# Mutating an antibody Fv against a DUF4406 protein

The target is a DUF4406 domain-containing protein from an unclassified Flavobacterium.

Target sequence: MKKKKLYLIGQVPSFIDAFCEAKFRKTQKQLTKSGFIICNPILRLTNDSLERDEAVKLNLQDLMFSDAVYIMPCVSLIEWRKNIELKWALDLKLTMINGMFDATAEAPEPIITKKYRLQTRVSK

Starting heavy chain (HC) and light chain (LC), each numbered sequentially: VH: QVQLVQSGAEVKKPGASVKVSCKASGYTNTIGFIHWVRQAPGQRLEWMGDILTNYDFTGYNQKFKGRVTITRDTSASTAYMELSSLRSEDTAVYYCARTEYGTLHSWGQGTLVTVSS VL: DIVMTQSPLSLPVTPGEPASISCRSRQSLVNSDGDNYLAWYLQKPGQSPQLLIYKASNRASGVPDRFSGSGSGTDFTLKISRVEAEDVGVYYCFQLYHMPLTFGGGTKLEIK

Here is the predicted structure of the unmutated complex.
């Protein structure tokens, strides 16, 4: 069975510090343990050979070829209308997984909408 | 299937500008990324830049920055590439291509631009 | 710019025999998801480029199974198990991981 690929959508400040980078890498690690292949945009965004807008453009192309997007808990509801990654995912009608339901101390299985039902496994 | 149809061949003088169009058919308004690639006679393919047509989000090869402008028409499913201050070495076939499967999948037929004195 | 180096530059092949084309990137093309953003194109005389292989090893729709791609990171290979007359043209590798996007110099395949 081919593993599903998830693109991570998370809050990315103008200056990317170690905390931001670690947040994306931790999410990738947890979801990989849950059996997903993870496309992590932070790696391009911290690549010193790419300008910020170049990295964003390439990440938007990566997003369109993912099976679904995983929306990290740090993404606010107000950001949903401003975020180009979310707009692109909505325009592409990609399955969107709301990470708010997966943001626990344990590593719950992601819940997938559209093609997959979003499921949150709370502490167990 | 998306098909890309480009405007016809052009002959230009040095110092002029050329604007090539690329119309996507088979979709309503969502064509995604359109890339521009040129090929001078006997030379390799060369990426010039692209646009995410939904949002006017462009990227350019720095080799052409300042001379190339990529735009879109929101109502016509069309992207444009304009190259200014033309030189004889800009004589090439100019292609548009649409990203699919993580690379340039659908290609237009090409537009020959000839720059001669 | 990421230099994409192809070898050989010219490849004369007897019909029915295998062919192999190498592409090397100065930097890794592997993405965070494990995919290699390397494609192979064939440009037949007088035509637009035609996609053969995407993400290093996946055949595009309609491409015969005699074409295969392999490799990872910086070293990639296109193989044709049994060359046919219709395979004549120039083969290009292409990377979509680093800016600017770059093509290899091309390999001209000819029937001898």
């Amino acid at each position: 069975m081919k593993k599903k690929k998830l693109y991570l959508i998370g809050q990315v400040p103008s200056f990317i510090d170690a905390f931001c980078e670690a947040k994306f890498r931790k999410t990738q690690k947890q979801l990989t343990k849950s059996g997903f292949i993870i496309c992590n945009p932070i790696l391009r965004l911290t690549n010193d050979s790419l300008e910020r807008d170049e990295a964003v453009k390439l990440n938007l192309q990566d997003l369109m070829f993912s099976d679904a997007v995983y929306i990290m808990p740090c993404v606010s509801l107000i950001e949903w209308r401003k975020n180009i990654e979310l707009k692109w995912a909505l325009d592409l009608k990609l399955t969107m997984i709301n990470g708010m339901f997966d943001a626990t101390a344990e590593a719950p299985e992601p819940i997938i909408t559209k093609k997959y039902r979003l499921q949150t496994r709370v502490s167990k | 299937q998306v098909q890309l149809v480009q405007s016809g061949a052009e002959v230009k003088k040095p110092g002029a500008s050329v604007k090539v169009s690329c119309k996507a058919s088979g979709y309503t308004n969502t064509i995604g990324f359109i890339h521009w690639v040129r090929q001078a006679p006997g030379q390799r393919l060369e990426w010039m830049g692209d646009i995410l047509t939904n949002y006017d989000f462009t990227g350019y090869n720095q080799k052409f920055k300042g001379r190339v402008t990529i735009t879109r028409d929101t109502s016509a499913s069309t992207a444009y590439m304009e190259l200014s201050s033309l030189r004889s070495e800009d004589t090439a076939v100019y292609y548009c291509a649409r990203t699919e499967y993580g690379t340039l999948h659908s290609w237009g037929q090409g537009t020959l631009v000839t720059v001669s004195s | 710019d990421i230099v994409m180096t192809q070898s050989p530059l010219s490849l004369p092949v007897t019909p029915g025999e295998p062919a192999s084309i190498s592409c090397r990137s100065r930097q890794s093309l592997v993405n965070s998801d494990g995919d290699n953003y390397l494609a192979w194109y064939l440009q037949k005389p007088g035509q637009s480029p035609q996609l053969l292989i995407y993400k290093a090893s996946n055949r595009a729709s309609g491409v015969p199974d005699r074409f295969s791609g392999s490799g990872s990171g910086t070293d990639f290979t296109l193989k044709i198990s049994r060359v046919e007359a219709e395979d004549v043209g120039v083969y290009y590798c292409f990377q979509l991981y680093h800016m600017p996007l770059t093509f290899g110099g091309g390999t001209k395949l000819e029937i001898k």

All structures and effects on binding described here are computed predictions, not measurements.

## LC Y37W

LC Tyr37 rests against target Asp62 and hydrogen-bonds to it. How does tryptophan fare in its place?

Result: The candidate comes out far behind in the prediction, with no reliable pose. Tryptophan is bulkier and lacks the hydroxyl, so it probably fits poorly beside Asp62.

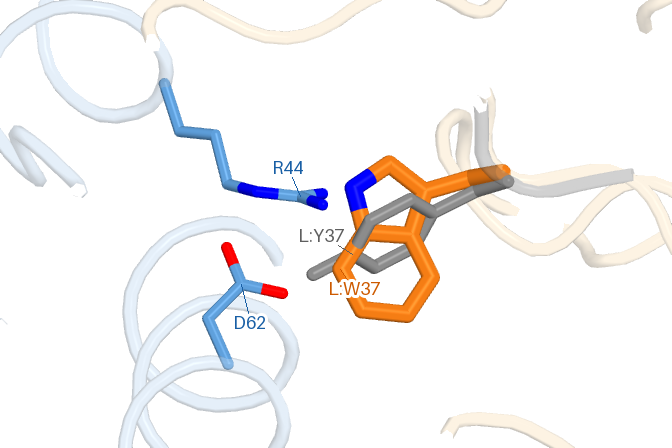
LC Y37W on the earlier pose, with the old side chain gray, the new one orange, and target Arg44 and Asp62 blue. Only one of the repeated predictions is pictured each time, with dashes for its possible hydrogen bonds; the text goes by what most predictions agree on, which may be fewer bonds.

## HC H35F, F57Y and Y101F

HC Phe57 packs against target Asp53, Val56, Lys57, Leu60 and Ile84, while HC His35 and Tyr101 graze target Gln61 and Phe65, respectively. What follows from exchanging all three rings?

Result: The combination is expected to hurt greatly. No dependable complex emerges, and no single mutation can be blamed.

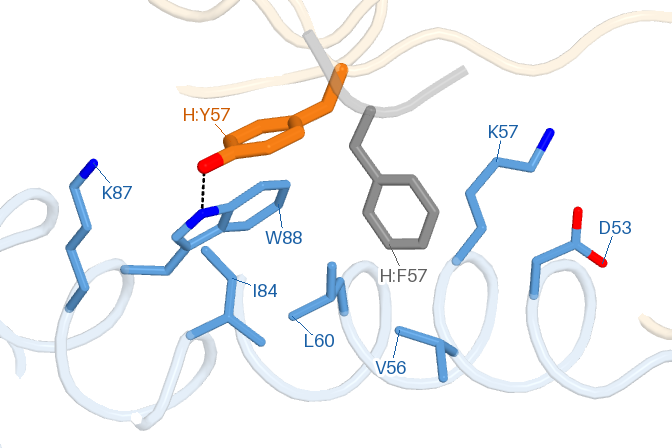
HC F57Y near target Val56, Lys57, Leu60 and Ile84.

## HC Y55F

HC Tyr55 lies against target Ile84, Lys87 and Trp88, hydrogen-bonding to target Asp91 and the Lys87 backbone. Does removing its hydroxyl matter?

Result: Phenylalanine falls far behind in the prediction, and its placement is uncertain. The ring alone cannot make the hydroxyl's hydrogen bonds, which likely anchor this loop.

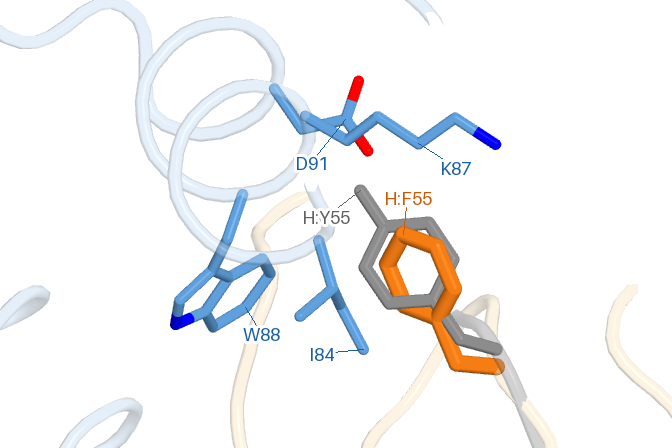
HC Y55F on the earlier pose, with target Ile84, Lys87, Trp88 and Asp91.

## LC D33F

LC Asp33 forms a salt bridge with target Lys5 and touches target Cys39. What if a ring replaces the charge?

Result: Predicted binding is about level, so the starting sequence remains the working design. The ring meets target Lys5, Leu6, Ile37, Ile38, Cys39, Phe65 and Ser66. This wider packing may offset losing both the salt bridge and the hydrogen bond from LC Ser32 to target Asn40.

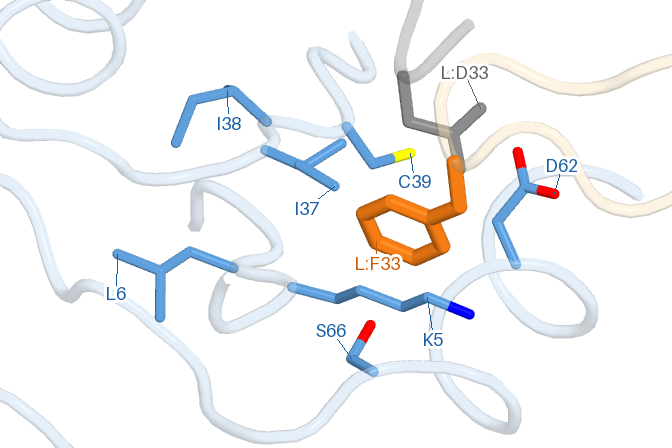
LC D33F near target Lys5, Ile37, Ile38 and Cys39.

## HC F57L and E100S, LC M99D

HC Phe57 covers the patch around target Leu60, HC Glu100 brushes target Phe65, and LC Met99 nestles among target Leu50, Glu54, Lys57 and Leu58. How do these replacements compare?

Result: They come out far behind in the prediction, without a settled pose. Leucine may underfill the patch, and aspartate may be repelled by Glu54, but neither is tested alone.

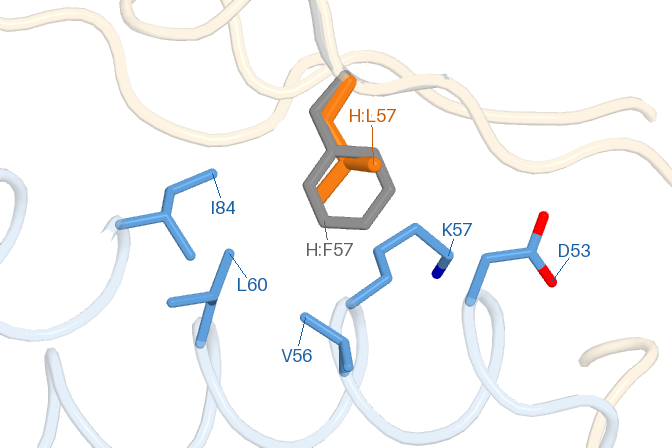
HC F57L on the earlier pose, with target Val56, Lys57, Leu60 and Ile84.

## LC S32A

LC Ser32 touches target Asn40 and hydrogen-bonds to its backbone. What does alanine do here?

Result: This small mutation is expected to hurt badly, leaving no trustworthy complex. The hydroxyl may help position the loop, although LC D33F loses the same bond at no evident cost, perhaps because its packing compensates.

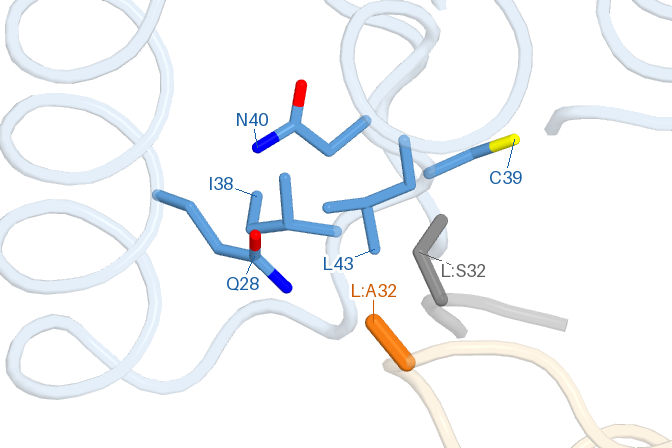
LC S32A on the earlier pose, with target Cys39, Asn40 and Leu43.

## HC Y101I and G102S, LC Y97M

HC Tyr101 and Gly102 skim target Phe65, and LC Tyr97 leans on target Arg44. What happens when all three change?

Result: The candidate comes out ahead in the prediction and becomes the working design. HC Ser102 packs against Phe65, HC Ile101 has no steady contact, and LC Met97 just reaches target Arg44 and Leu58. LC Asn31 gains a hydrogen bond to Arg44, while LC Tyr37 loses its bond to target Asp62. These mixed shifts do not clearly explain the gain.

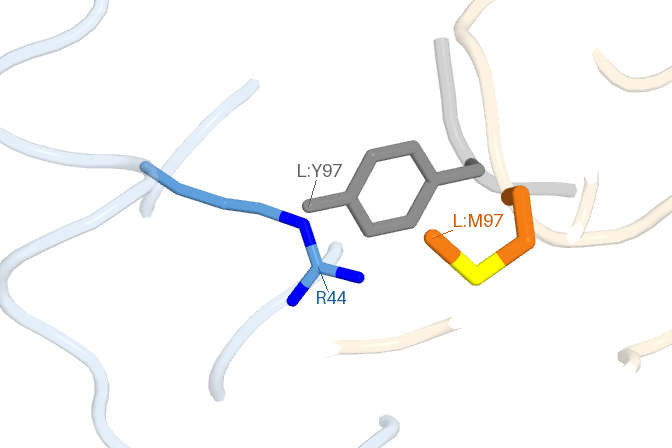
LC Y97M beside target Arg44.

## HC Y27F, D50Y and F57V

HC Tyr27 makes no lasting contact, HC Asp50 pairs with target Lys57, and HC Phe57 covers target Val56, Lys57, Leu60 and Ile84. Where does this candidate land?

Result: It lands far behind in the prediction, with its binding mode unresolved. Removing a salt bridge and shrinking a well-packed side chain are both plausible causes.

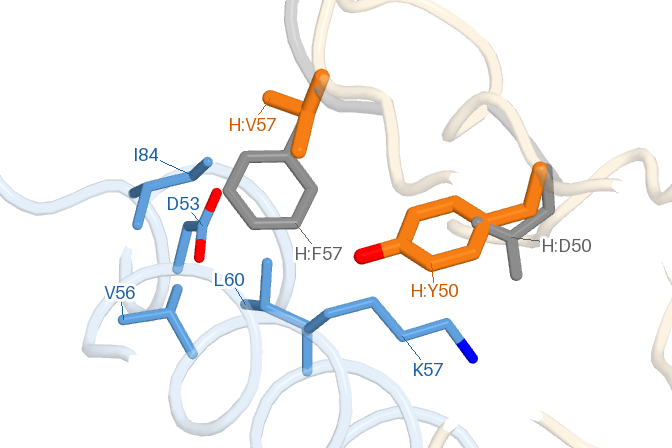
HC F57V and D50Y on the earlier pose, with target Val56, Lys57, Leu60 and Ile84.

## HC G32S and I101E, LC L96T

HC Gly32 grazes target Met64 and Trp88, and HC Ile101 has no regular partner. LC Leu96 meets target Gln61 through packing and a backbone hydrogen bond. What do more polar residues bring?

Result: Together they are expected to hurt severely. LC Thr96 loses both Gln61 contacts, while HC Ser32 and Glu101 touch the target only lightly. HC Tyr55 also loses its bond to the target Lys87 backbone, so the cost may span both chains.

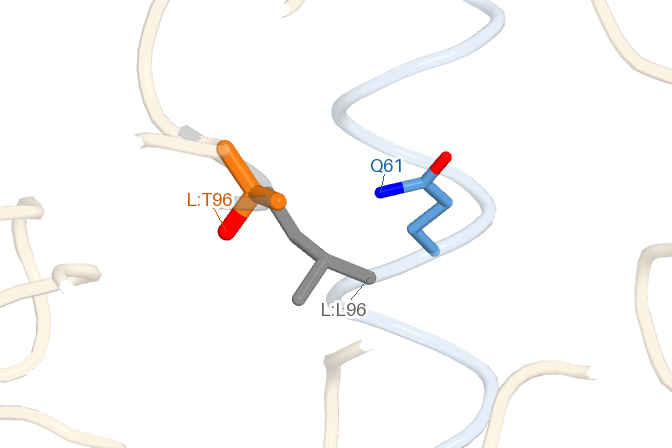
LC L96T beside target Gln61.

## LC K55F

LC Lys55 sits near target Lys5. How does phenylalanine compare?

Result: The mutation is expected to help and joins the working design. LC Phe55 packs against target Phe65, while HC Ser102 eases away from it. LC Met97 gains packing and a backbone hydrogen bond with target Arg44, which loses its bond to LC Asn31. The likely benefit is trading repulsion between positive charges for aromatic contact.

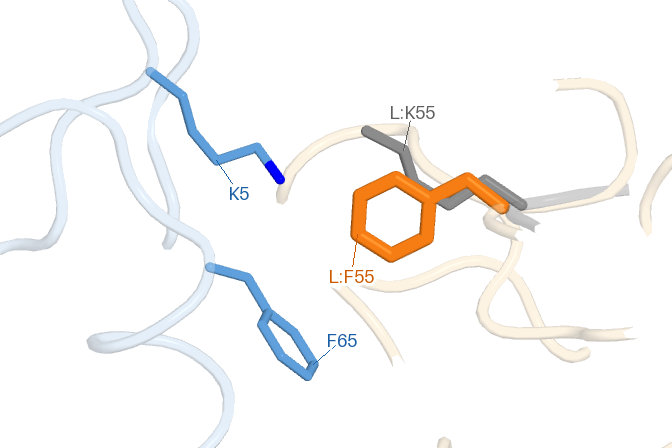
LC K55F with target Lys5 and Phe65.

## HC L52V

HC Leu52 contacts target Leu60 and Trp88. What is the effect of a shorter side chain?

Result: Valine comes out behind in the prediction. It keeps Trp88 but loses Leu60, suggesting that leucine's reach is needed to span both.

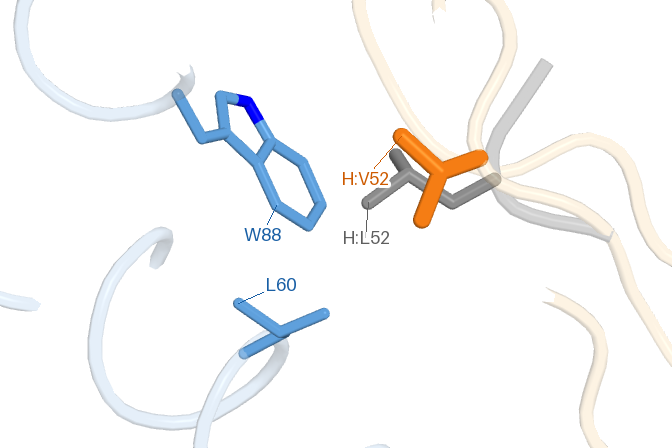
HC L52V with target Leu60 and Trp88.

## HC I101E, LC L96T and L101Y

HC Ile101 now brushes target Phe65, LC Leu96 holds target Gln61, and LC Leu101 skims target Lys57, Leu58 and Gln61. How does this trio of mutations fare?

Result: The prediction puts it far behind. LC Tyr101 adds hydrogen bonds to Lys57 and Gln61, but LC Thr96 keeps only its backbone bond. HC Tyr55 and LC Ser32 lose their bonds to the target backbone, and LC Asp33 nears the like-charged target Asp62. These costs apparently outweigh the new bonds.

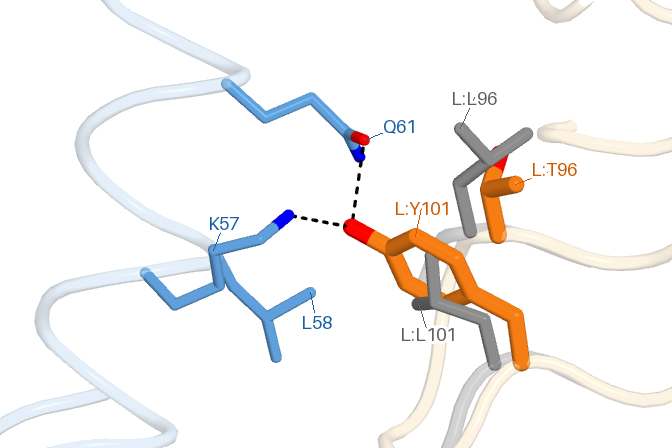
LC L101Y and L96T with target Lys57, Leu58 and Gln61.

## HC S102P

HC Ser102 makes only glancing contact with target Phe65. What does proline change?

Result: Proline is expected to hurt. It packs against Phe65 and LC Asn31 regains its bond to target Arg44, but LC Met97 loses its own. Proline's rigid backbone may suit this loop poorly.

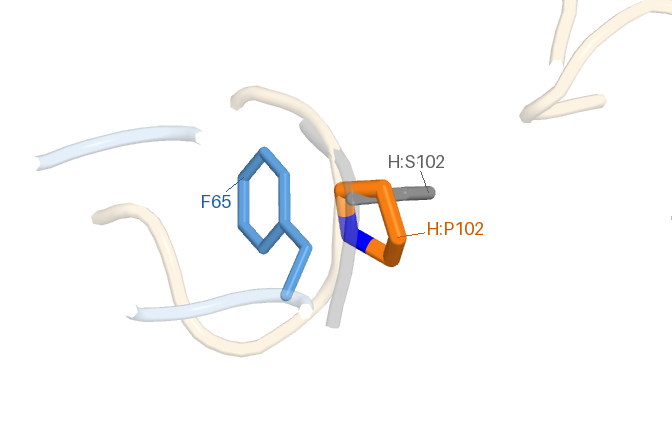
HC S102P beside target Phe65.

## HC S102G

What if HC Ser102, still at the edge of target Phe65, returns to glycine?

Result: Glycine comes out ahead in the prediction and enters the working design. It too only grazes Phe65, but HC Phe33, HC Asp50 and LC Leu96 gain packing with target Trp88, Lys57 and Phe65, respectively, while HC Ile31 loses contacts. A more flexible loop may let the surrounding residues settle.

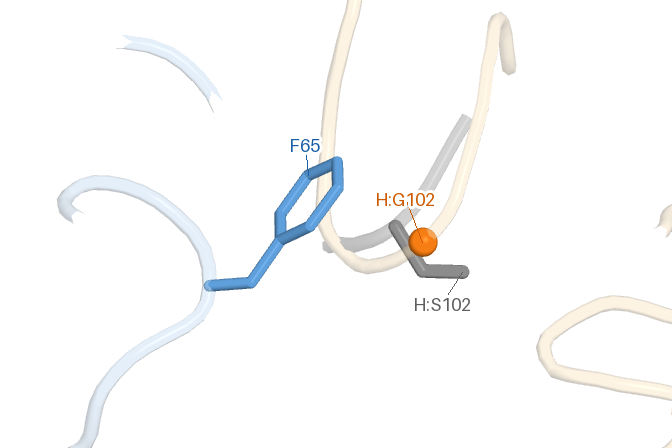
HC S102G beside target Phe65.

## HC N54G, LC M97Y and M99F

HC Asn54 hydrogen-bonds to target Asp91, LC Met97 engages target Arg44, and LC Met99 lies among target Leu50, Glu54, Lys57 and Leu58. What comes of a glycine and two aromatic rings?

Result: The candidate drops far behind in the prediction and cannot be placed reliably. The missing amide or rigid rings replacing pliable methionines could be responsible.

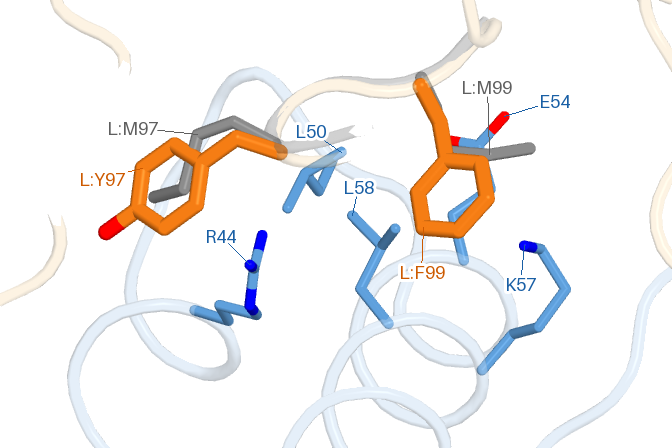
LC M99F and M97Y on the earlier pose, with target Arg44, Leu50, Glu54, Lys57 and Leu58.

## HC N54K and G102D, LC M97Y

HC Asn54 bonds to target Asp91, HC Gly102 brushes target Phe65, and LC Met97 rests on target Arg44. How do two charges and a tyrosine fare?

Result: They are expected to hurt greatly, and no convincing pose appears. Lysine could in principle pair with Asp91, but aspartate may sit poorly beside the nonpolar Phe65. The individual effects cannot be separated.

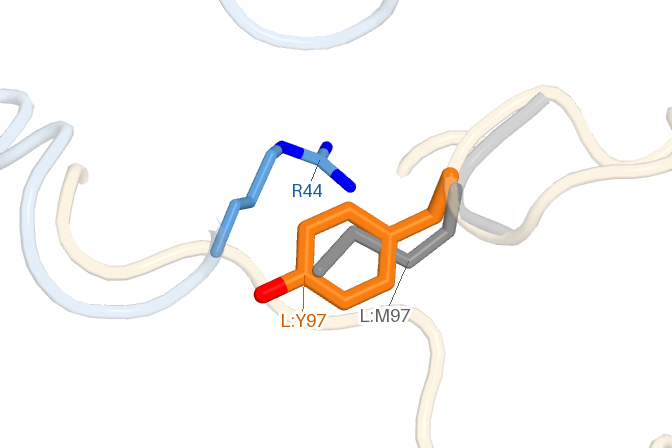
LC M97Y on the earlier pose, with target Arg44.

## The final design

The best design carries HC Y101I, LC K55F and LC Y97M, with HC Gly102 restored. It comes out far ahead of the start in the prediction, with a confidently modelled interface.

Final sequence: VH: QVQLVQSGAEVKKPGASVKVSCKASGYTNTIGFIHWVRQAPGQRLEWMGDILTNYDFTGYNQKFKGRVTITRDTSASTAYMELSSLRSEDTAVYYCARTEIGTLHSWGQGTLVTVSS VL: DIVMTQSPLSLPVTPGEPASISCRSRQSLVNSDGDNYLAWYLQKPGQSPQLLIYFASNRASGVPDRFSGSGSGTDFTLKISRVEAEDVGVYYCFQLMHMPLTFGGGTKLEIK

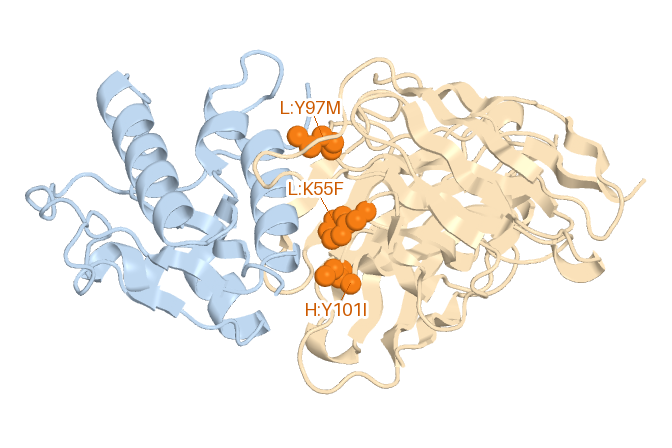
The final complex, with the target pale blue, the binder pale orange and the side chains that differ from the start as orange spheres.

## What this target wants

The predictions favor large aromatic or aliphatic side chains over target Leu60, Ile84 and Trp88, supplied by HC Phe33, Leu52, Tyr55 and Phe57. Near target Phe65 and Lys5, they prefer LC Phe55 to a positive charge. LC Leu96, Met97 and Met99 add nonpolar packing, though they are only tested in combinations.

They also favor keeping the hydroxyl-bearing HC Tyr55, LC Tyr37 and LC Ser32, which bond to target Asp91, Asp62 and Asn40, respectively. Acidic side chains meet the target's lysines, HC Asp50 at Lys57 and LC Asp33 and Asp35 at Lys5, although phenylalanine serves about as well as LC Asp33.

The predictions argue against removing those hydroxyls, shortening HC Leu52 or replacing the flexible HC Gly102. Every combination that alters HC Phe57, LC Leu96 or LC Met99 also falls far behind, and new contacts are not reliably expected to help when they displace existing ones.